Tuning a minibinder against chemotaxis protein CheW

A leucine sits on a loop of chemotaxis protein CheW from Burkholderiaceae, a nonpolar side chain in a site ringed by arginines. Our starting design, a helical minibinder of 66 residues, is modelled against this site.

Target sequence: MLFVQFTLDQDRYVLDSSQIERVLPLAPLKVMPGVPAWVAGIFEYEGAPVPVIDLAALALGRRSHERLSTRLALVYYPHKSSTGVEPRRLGILLERATRTLSLDASAFGHAGVEATDARYLGPIARDAEGLVQWVRIEHVLPAPVQAQLFAESAA

Starting binder sequence: MSEEEREEIKEDLKDVFESYMSEGSEASDVELVKEVAKYAKSLAKKGKYEQVIYLMENFLELVEEQ

The two are predicted to dock like this:
Amino acid sequence: MLFVQFTLDQDRYVLDSSQIERVLPLAPLKVMPGVPAWVAGIFEYEGAPVPVIDLAALALGRRSHERLSTRLALVYYPHKSSTGVEPRRLGILLERATRTLSLDASAFGHAGVEATDARYLGPIARDAEGLVQWVRIEHVLPAPVQAQLFAESAA
Amino acid sequence: MSEEEREEIKEDLKDVFESYMSEGSEASDVELVKEVAKYAKSLAKKGKYEQVIYLMENFLELVEEQ
């Protein structure tokens, strides 16, 4: 499988590249009031507003650094509604998201303990550079936040 | 400018440069130049002129190695 690698401080993480539409440079974001601090805002993509979250803010409580290597990953979020699951565009700010990594899914194993507040942290693999953890995109948004970002308020 | 800032600029630029060069097209070359120019502009707006100079010196070195 092909993954996009990023970091949180000194720790390596990956996203499944099949869930990524595009990796973009940082773009200016419009502030979105009334959402958690880790929701970075909204940007326009192909004529439509797309919500953006900051993964460093979600996981570490600090905003992502505006470094050249900081990317905006445009992903397909599997949004559950009353009528089923449909993909919605979501931006994720990722630090140092400039490399890909090829690993088999079978190389990933359980960390042994799951944290309830960090359900987006998935299984762990090891490569020549050390440990890497798979982030589960489907778990990054709590249900109330999904409702705020993808609700009929956009209609 | 700190030693840490120098290393960050050099590392980030190399990573982004290599990301674009893996495509090996004229379109990706133009996008790389645009991104570096936009980043240099953002540094200059923050008054980080030493960082701009260091960024551009390293960018020219990478370009000349091609």

The leucine is the target's Leu68, in the loop running from Glu66 to Ser69. Around it lie a loop from Pro25 to Pro28, Arg71 on a strand, and Arg96 and Thr98 on another loop. All structures and binding changes here come from a model's predictions, not from measurements. Each candidate is compared with the parent sequence, the best design up to that point, and every mutation is in the binder.

We begin with Glu35→Asp in helix 2, where the glutamate rests against the target's Pro25 and Leu68 and forms a salt bridge with Arg71. The predicted verdict on binding is favorable, and this becomes the parent sequence. Aspartate gives up Leu68 but keeps Pro25 and the salt bridge. The shorter side chain may hold its charge in place with less loss of freedom.

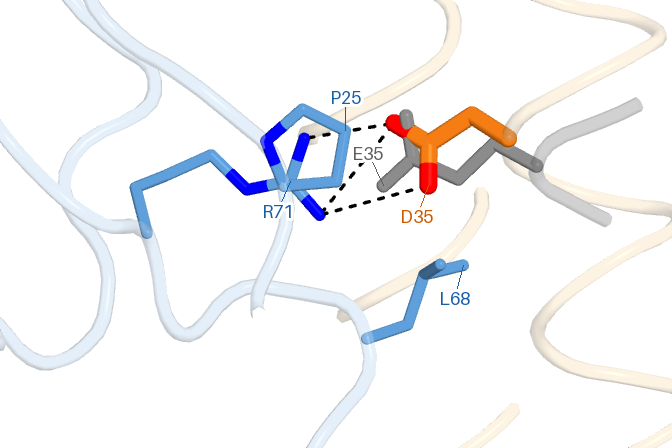
Glu35→Asp beside the target's Pro25, Leu68 and Arg71, with the old side chain gray, the new one orange and target residues blue. These views use one predicted model apiece and draw its polar contacts as dashes; the text goes by what most predictions agree on, which may be fewer bonds.

The next candidate combines Asp15→Pro in helix 1 with Asp35→Ile. Asp15 pairs with the target's Arg96 and Arg99 and touches Thr98, while Asp35 meets Pro25 and Arg71. The variant shows greatly reduced predicted binding and is dropped. The model cannot place it with confidence. Both acids lose their charge, and proline tends to disrupt helices, so either mutation could be responsible.

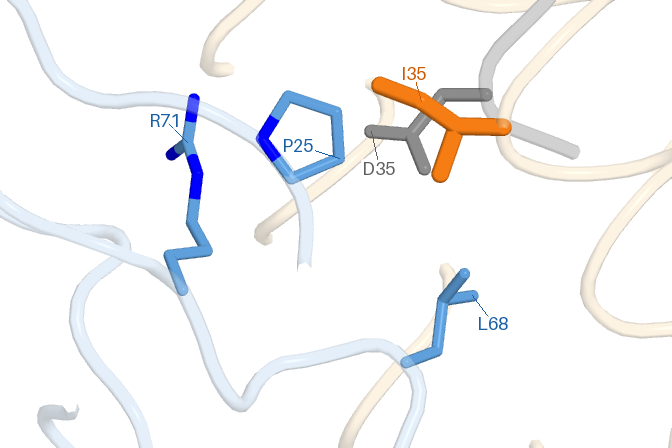
Asp35→Ile near the target's Pro25, Leu68 and Arg71.

Glu8→Tyr replaces a helix 1 residue that lies against the target's Arg67. This candidate is predicted to be a weaker binder than the parent sequence. Tyrosine still touches Arg67, but the binder's Asp12 loses its packing and salt bridge with that arginine, perhaps because the ring crowds it.

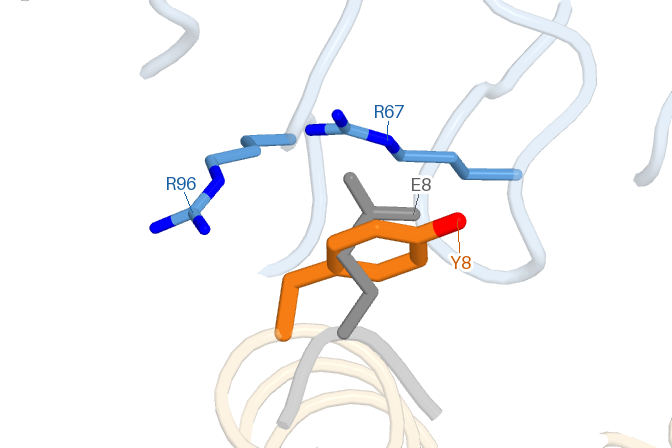
Glu8→Tyr with the target's Arg67 and Arg96.

Glu11→Arg and Ser19→Gly come together in helix 1. Glu11 forms a salt bridge with the target's Arg96, and Ser19 touches Thr98 and hydrogen bonds to its backbone. The modelled interaction is weakened. Arg11 puts a positive charge beside Arg96, Gly19 makes no lasting contact, and Asp12 again lets go of Arg67. Repulsion is plausible, though glycine may also loosen the helix.

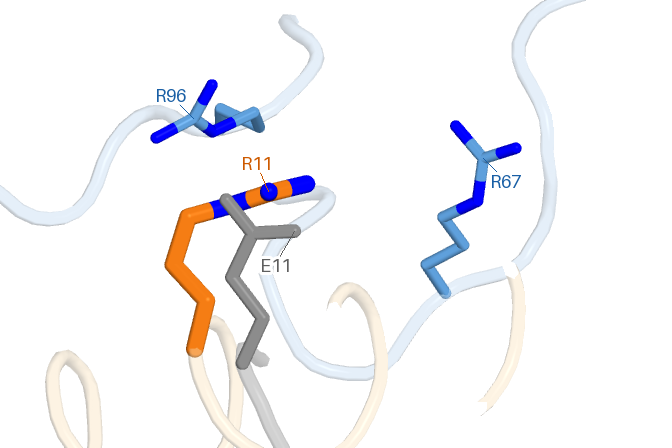
Glu11→Arg with the target's Arg67 and Arg96.

Now Glu8→Met is paired with Ser42→Phe. Glu8 leans on the target's Arg67, while Ser42, in helix 2, has no consistent partner. The computed verdict is favorable, and both mutations enter the parent sequence. Met8 touches the target's His65 and Arg67, and Phe42 settles against Leu26, Ala27, Pro28 and Glu66. The binder shifts: Asp12 gains hydrogen bonds to the backbone of Leu68 and Ser69, and Lys38 reaches Pro25, while Glu11 and Asp12 lose their salt bridges and Leu13 eases off Leu68. Covering a largely nonpolar patch with a ring probably helps, but neither mutation is tested alone.

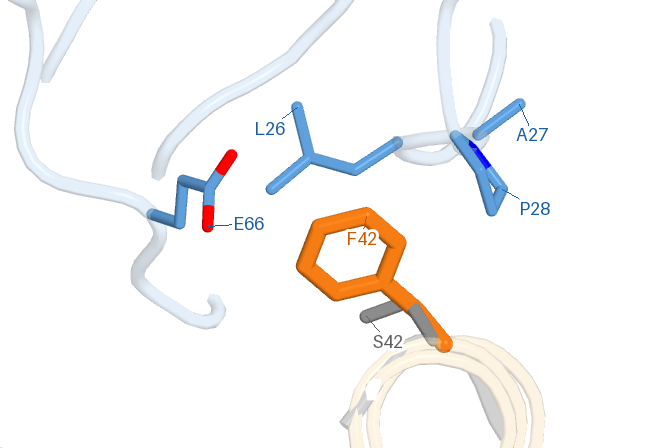
Ser42→Phe with the target's Leu26, Ala27, Pro28 and Glu66, the old binder superimposed on the new pose.

Ser19→Ala alters a serine that, in this pose, only grazes the target's Arg99. The variant shows essentially unchanged predicted binding, so the parent sequence stays. Alanine has no regular contact, and the binder's Tyr20 gains a hydrogen bond to the target's Arg71. The serine apparently has little to lose here.

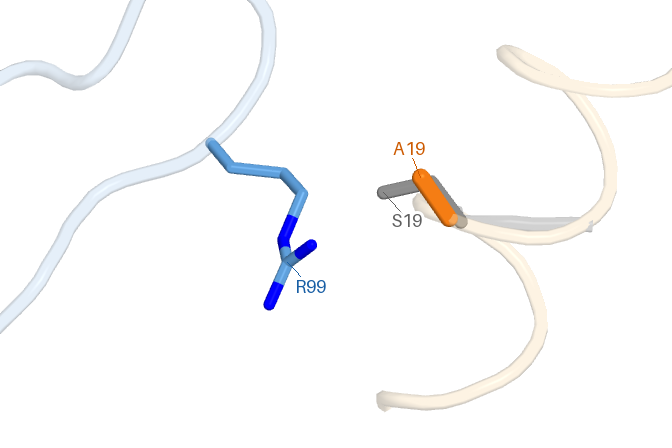
Ser19→Ala near the target's Arg99.

Next come Asp15→Glu and Leu55→Tyr. Asp15 holds a salt bridge to the target's Arg96, and Leu55, in helix 3, makes no sustained target contact. The candidate is predicted to be a stronger binder and becomes the parent sequence. Glu15 keeps the salt bridge and adds packing and a hydrogen bond with Thr98, while Tyr55 reaches Leu68. The binder's Asp12 now touches Leu68 and Ser19 regains Thr98, though Met8 leaves His65. Extra reach at both positions may explain the gain.

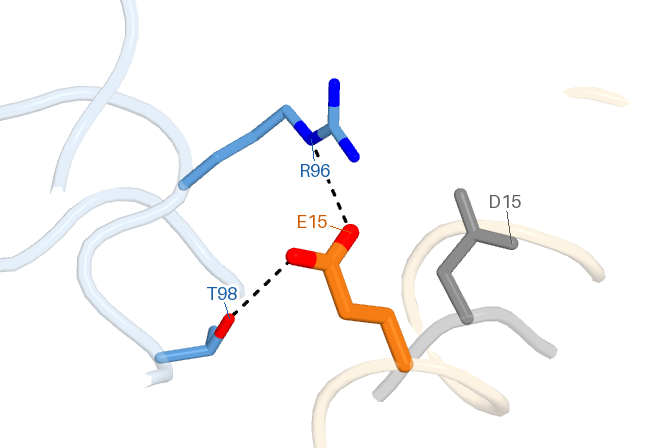
Asp15→Glu with the target's Arg96 and Thr98.

Tyr39→Phe removes the hydroxyl from a helix 2 residue that lies along the target's Glu66, Arg67 and Leu68 and hydrogen bonds to the backbone of Glu66 and Leu68. The predicted interaction is preserved, and the parent sequence keeps its tyrosine. Phenylalanine retains the packing without the hydrogen bonds, while the binder's Lys46 packs against Glu66 and Lys48 pairs with its charge. The ring seems to matter more than the hydroxyl.

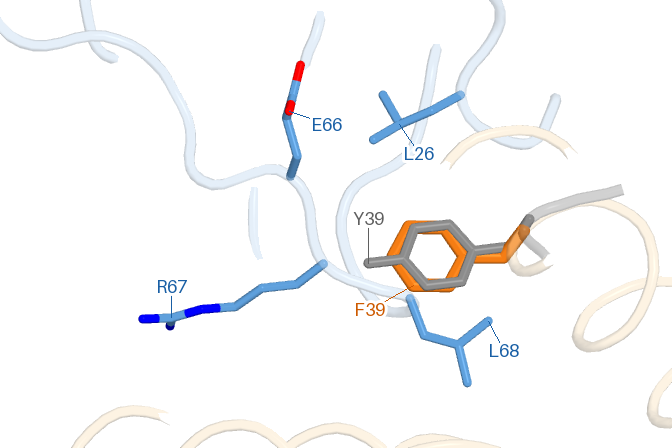
Tyr39→Phe with the target's Leu26, Glu66, Arg67 and Leu68.

Asp12→Thr and Glu15→Asn change two acids in helix 1. Asp12 touches the target's Arg67 and Leu68 and hydrogen bonds to the Leu68 and Ser69 backbone and the Ser69 side chain; Glu15 engages Arg96 and Thr98. The predicted verdict is strongly unfavorable. No reliable pose emerges. Carboxylates are good acceptors for backbone NH groups and good partners for arginine, so neutral replacements could undermine either anchor.

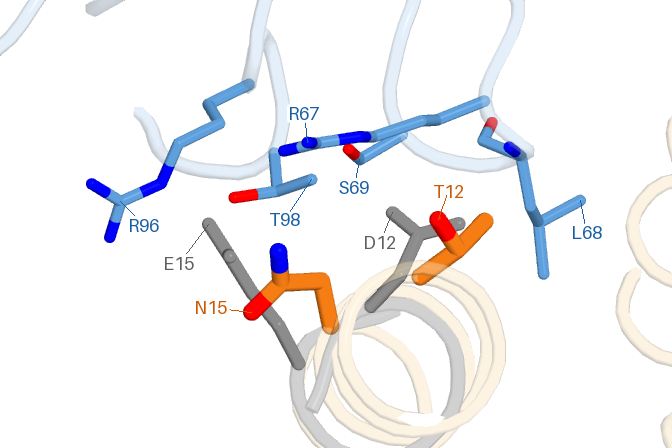
Asp12→Thr and Glu15→Asn with the target's Arg67, Leu68, Ser69, Arg96 and Thr98, the variant overlaid on the parent's pose.

Tyr39→Met and Tyr55→Ile exchange two rings that both touch the target's Leu68, with Tyr39 also gripping the loop backbone. The variant shows much lower predicted binding. Met39 still lies along the loop, without hydrogen bonds, and Ile55 falls out of contact. Asp12 loses Leu68 and Glu15 loses Thr98, although Lys46 and Lys48 engage Glu66. Since Phe39 manages without those hydrogen bonds, losing one or both rings is the likelier cause.

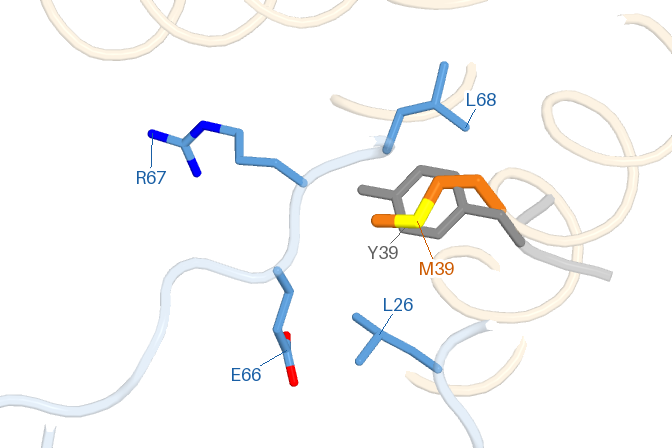
Tyr39→Met with the target's Leu26, Glu66, Arg67 and Leu68.

Leu13→Gln and Tyr20→His affect helix 1 residues that only brush the target, at Leu68 and Arg71 respectively. This candidate is expected to be a far weaker binder. Gln13 still skims Leu68 and His20 has no steady partner, while Asp12 slips from Leu68 and Glu15 from Thr98. The mutated residues' own contacts do not explain so large a drop; the more polar side chains may disturb packing within the binder.

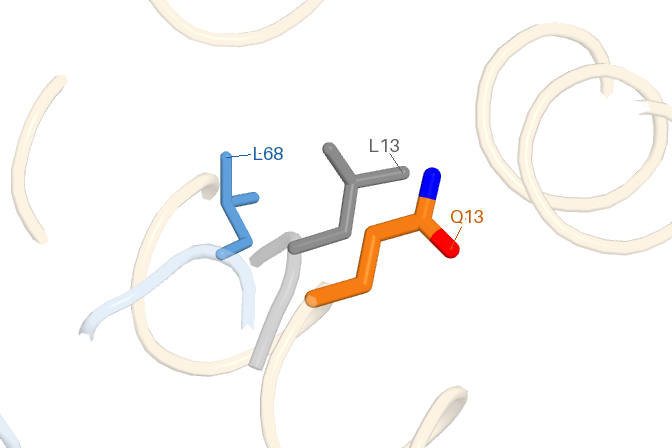
Leu13→Gln near the target's Leu68.

Ser19→Ala returns, now that the serine touches the target's Thr98 and hydrogen bonds to its backbone. The modelled interaction holds about level, and the parent sequence is retained. Alanine keeps the packing, suggesting that the hydrogen bond adds little.

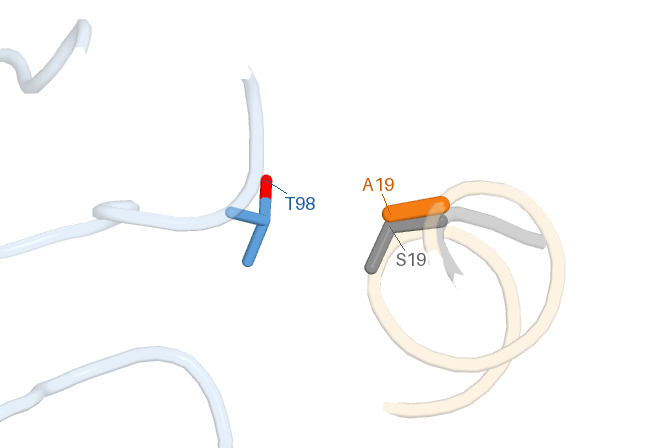
Ser19→Ala beside the target's Thr98.

Glu15→Arg changes the residue that pairs with the target's Arg96 and both touches and hydrogen bonds to Thr98. The computed verdict is strongly unfavorable. Arg15 lies against Arg96 and leaves Thr98, and the binder's Ser19 loses its backbone hydrogen bond. Attraction has probably turned into repulsion.

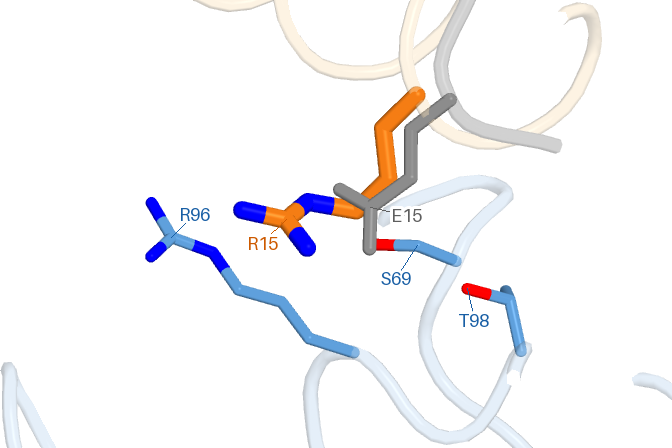
Glu15→Arg with the target's Ser69, Arg96 and Thr98.

Lys10→Arg, at a helix 1 position with no regular target contact, accompanies Tyr39→Phe, at the ring that packs and hydrogen bonds along the target's Glu66 to Leu68. The variant shows about the same predicted binding and is not carried forward. Arg10 stays clear of the target and Phe39 keeps its packing. Tyr55 gains a hydrogen bond to the Leu68 backbone, which may offset those Phe39 lacks; Lys46 packs against Glu66, and Ser19 stops packing against Thr98.

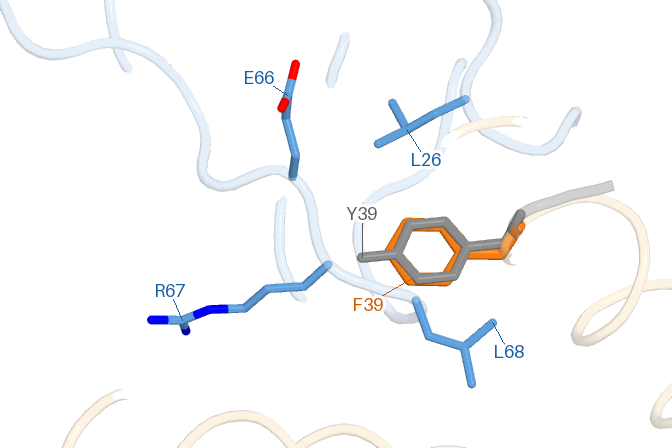
Tyr39→Phe alongside the target's Leu26, Glu66, Arg67 and Leu68.

Met8→Asn is combined with Asp12→Asn. Met8 now scarcely reaches the target's Arg67, whereas Asp12 lies against Arg67 and Leu68 and hydrogen bonds to Leu68 and Ser69. The candidate is predicted to be a much weaker binder. Its position on the target is uncertain. Asparagine resembles aspartate in shape but trades an acceptor oxygen for a donor and lacks the charge. That makes position 12 the likelier cause, though it is not isolated.

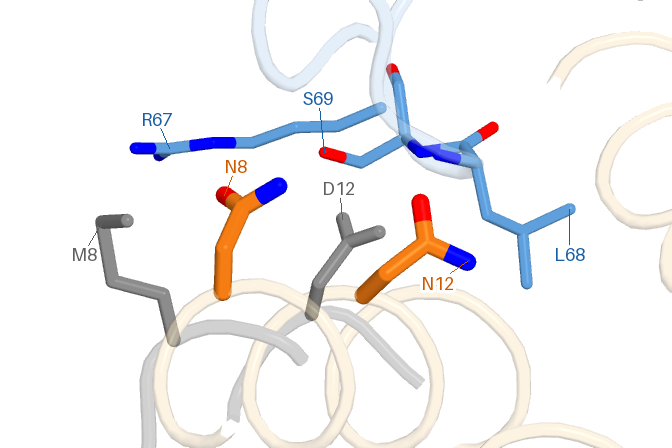
Asp12→Asn and Met8→Asn with the target's Arg67, Leu68 and Ser69, the variant overlaid on the parent's pose.

Glu15→Lys revisits the partner of the target's Arg96 and Thr98. The predicted interaction is greatly weakened. Lysine sits against the like-charged Arg96, the binder's Ser19 no longer packs against Thr98, and Tyr39 loses its hydrogen bond to Leu68. With arginine faring similarly, positive charge looks like the common problem.

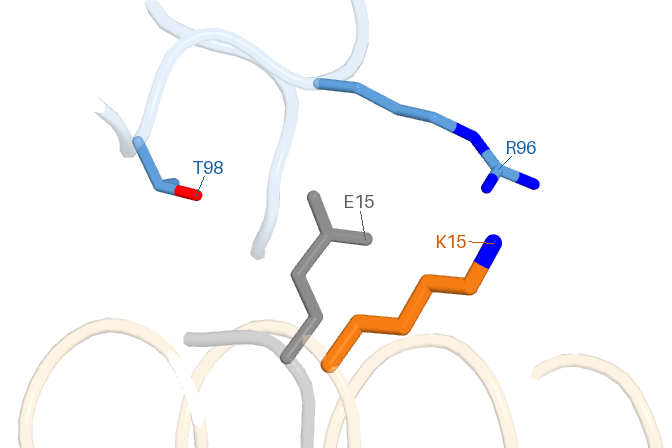
Glu15→Lys with the target's Arg96 and Thr98.

Tyr39→Lys swaps the ring that packs and hydrogen bonds along the target's Glu66 to Leu68 for a flexible, charged chain. The modelled verdict is strongly unfavorable. The complex has no dependable pose. Lysine probably cannot reproduce the ring's broad contact, and it would bring positive charge near Arg67.

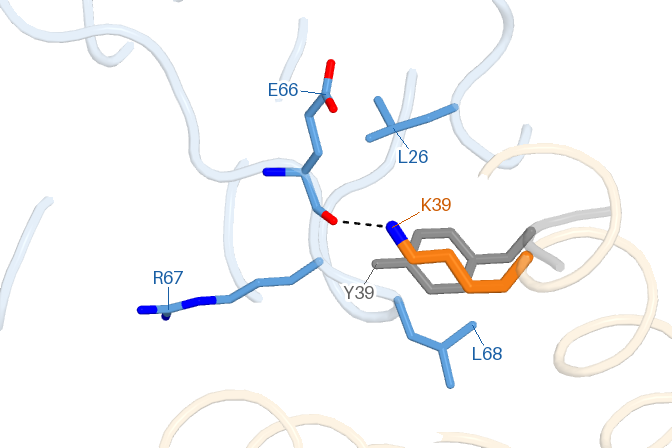
Tyr39→Lys with the target's Leu26, Glu66, Arg67 and Leu68.

Glu15→Asp arrives with Lys45→Asn. Glu15 spans the target's Arg96 and Thr98, and Lys45, in helix 2, lightly touches Pro28. The variant shows reduced predicted binding. Asp15 keeps the salt bridge but loses Thr98, and Asn45 has no lasting contact. Ser19's packing on Thr98 and Tyr39's hydrogen bond to Leu68 also go. This fits a benefit from glutamate's extra length, though Asn45 may contribute.

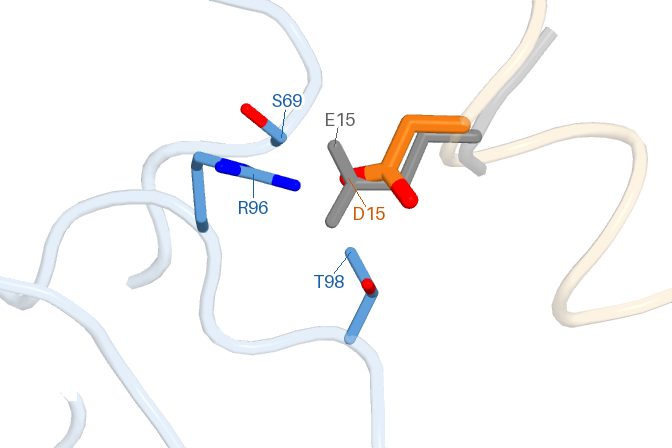
Glu15→Asp with the target's Ser69, Arg96 and Thr98.

Val16→Ala trims a helix 1 side chain that nestles against the target's Leu68 and Ser69. This candidate is predicted to bind far more weakly than the parent sequence. Alanine hardly reaches Leu68, and the binder's Glu15 stops packing against Thr98. Removing two methyl groups likely leaves a gap in the middle of the interface.

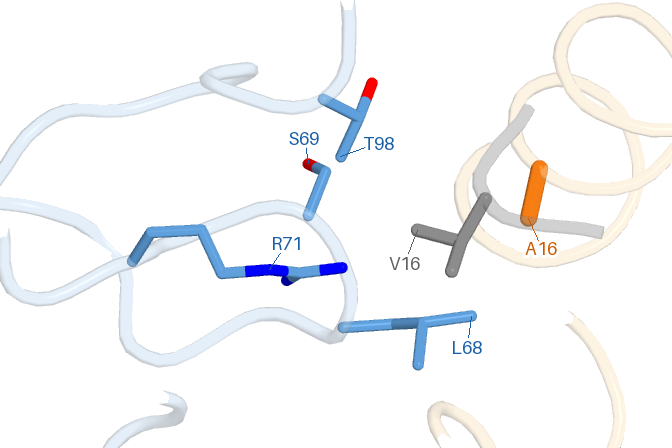
Val16→Ala with the target's Leu68, Ser69, Arg71 and Thr98.

The best design overall is the parent sequence carrying Glu8→Met, Asp15→Glu, Glu35→Asp, Ser42→Phe and Leu55→Tyr. It is predicted to bind far better than the starting design, and the model is confident of its interface.

Final binder sequence: MSEEEREMIKEDLKEVFESYMSEGSEASDVELVKDVAKYAKFLAKKGKYEQVIYYMENFLELVEEQ

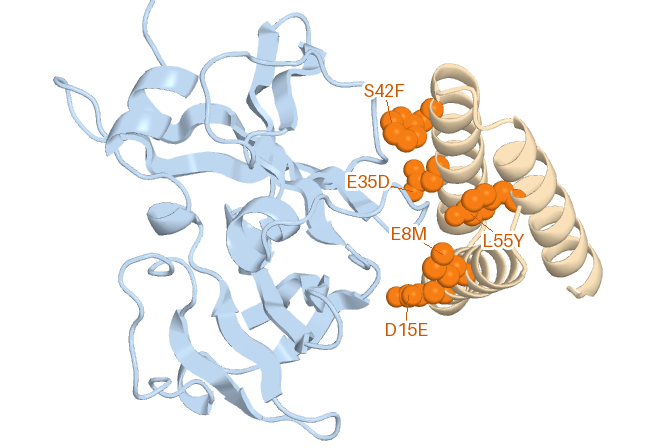
The final complex, with the target pale blue, the binder pale orange and the side chains that differ from the start as orange spheres.

For this target, the predictions favor nonpolar packing around Leu68, with acidic side chains at its edges. On the binder, that means valine's bulk at position 16 and an aromatic ring at 39, where tyrosine and phenylalanine serve about equally. Tyr55 adds cover on Leu68 and Phe42 fills the patch from the target's Leu26 to Pro28, though each arrives with a second mutation. The favored acids are Asp12 for the target's Leu68 and Ser69 backbone, Glu15 for Arg96 and Thr98, and Asp35 for Arg71. At the rim, the binder's Lys38 touches Pro25, Lys46 pairs with Glu66, and position 19 accepts serine or alanine.

The predictions argue against positive charge facing the target's Arg96, lysine at binder position 39, tyrosine at 8 and alanine at 16. Judging from paired mutations, they also discourage neutralizing the acids at 12, 15 and 35, or making Leu13 and Tyr20 more polar together, however little those two touch the target.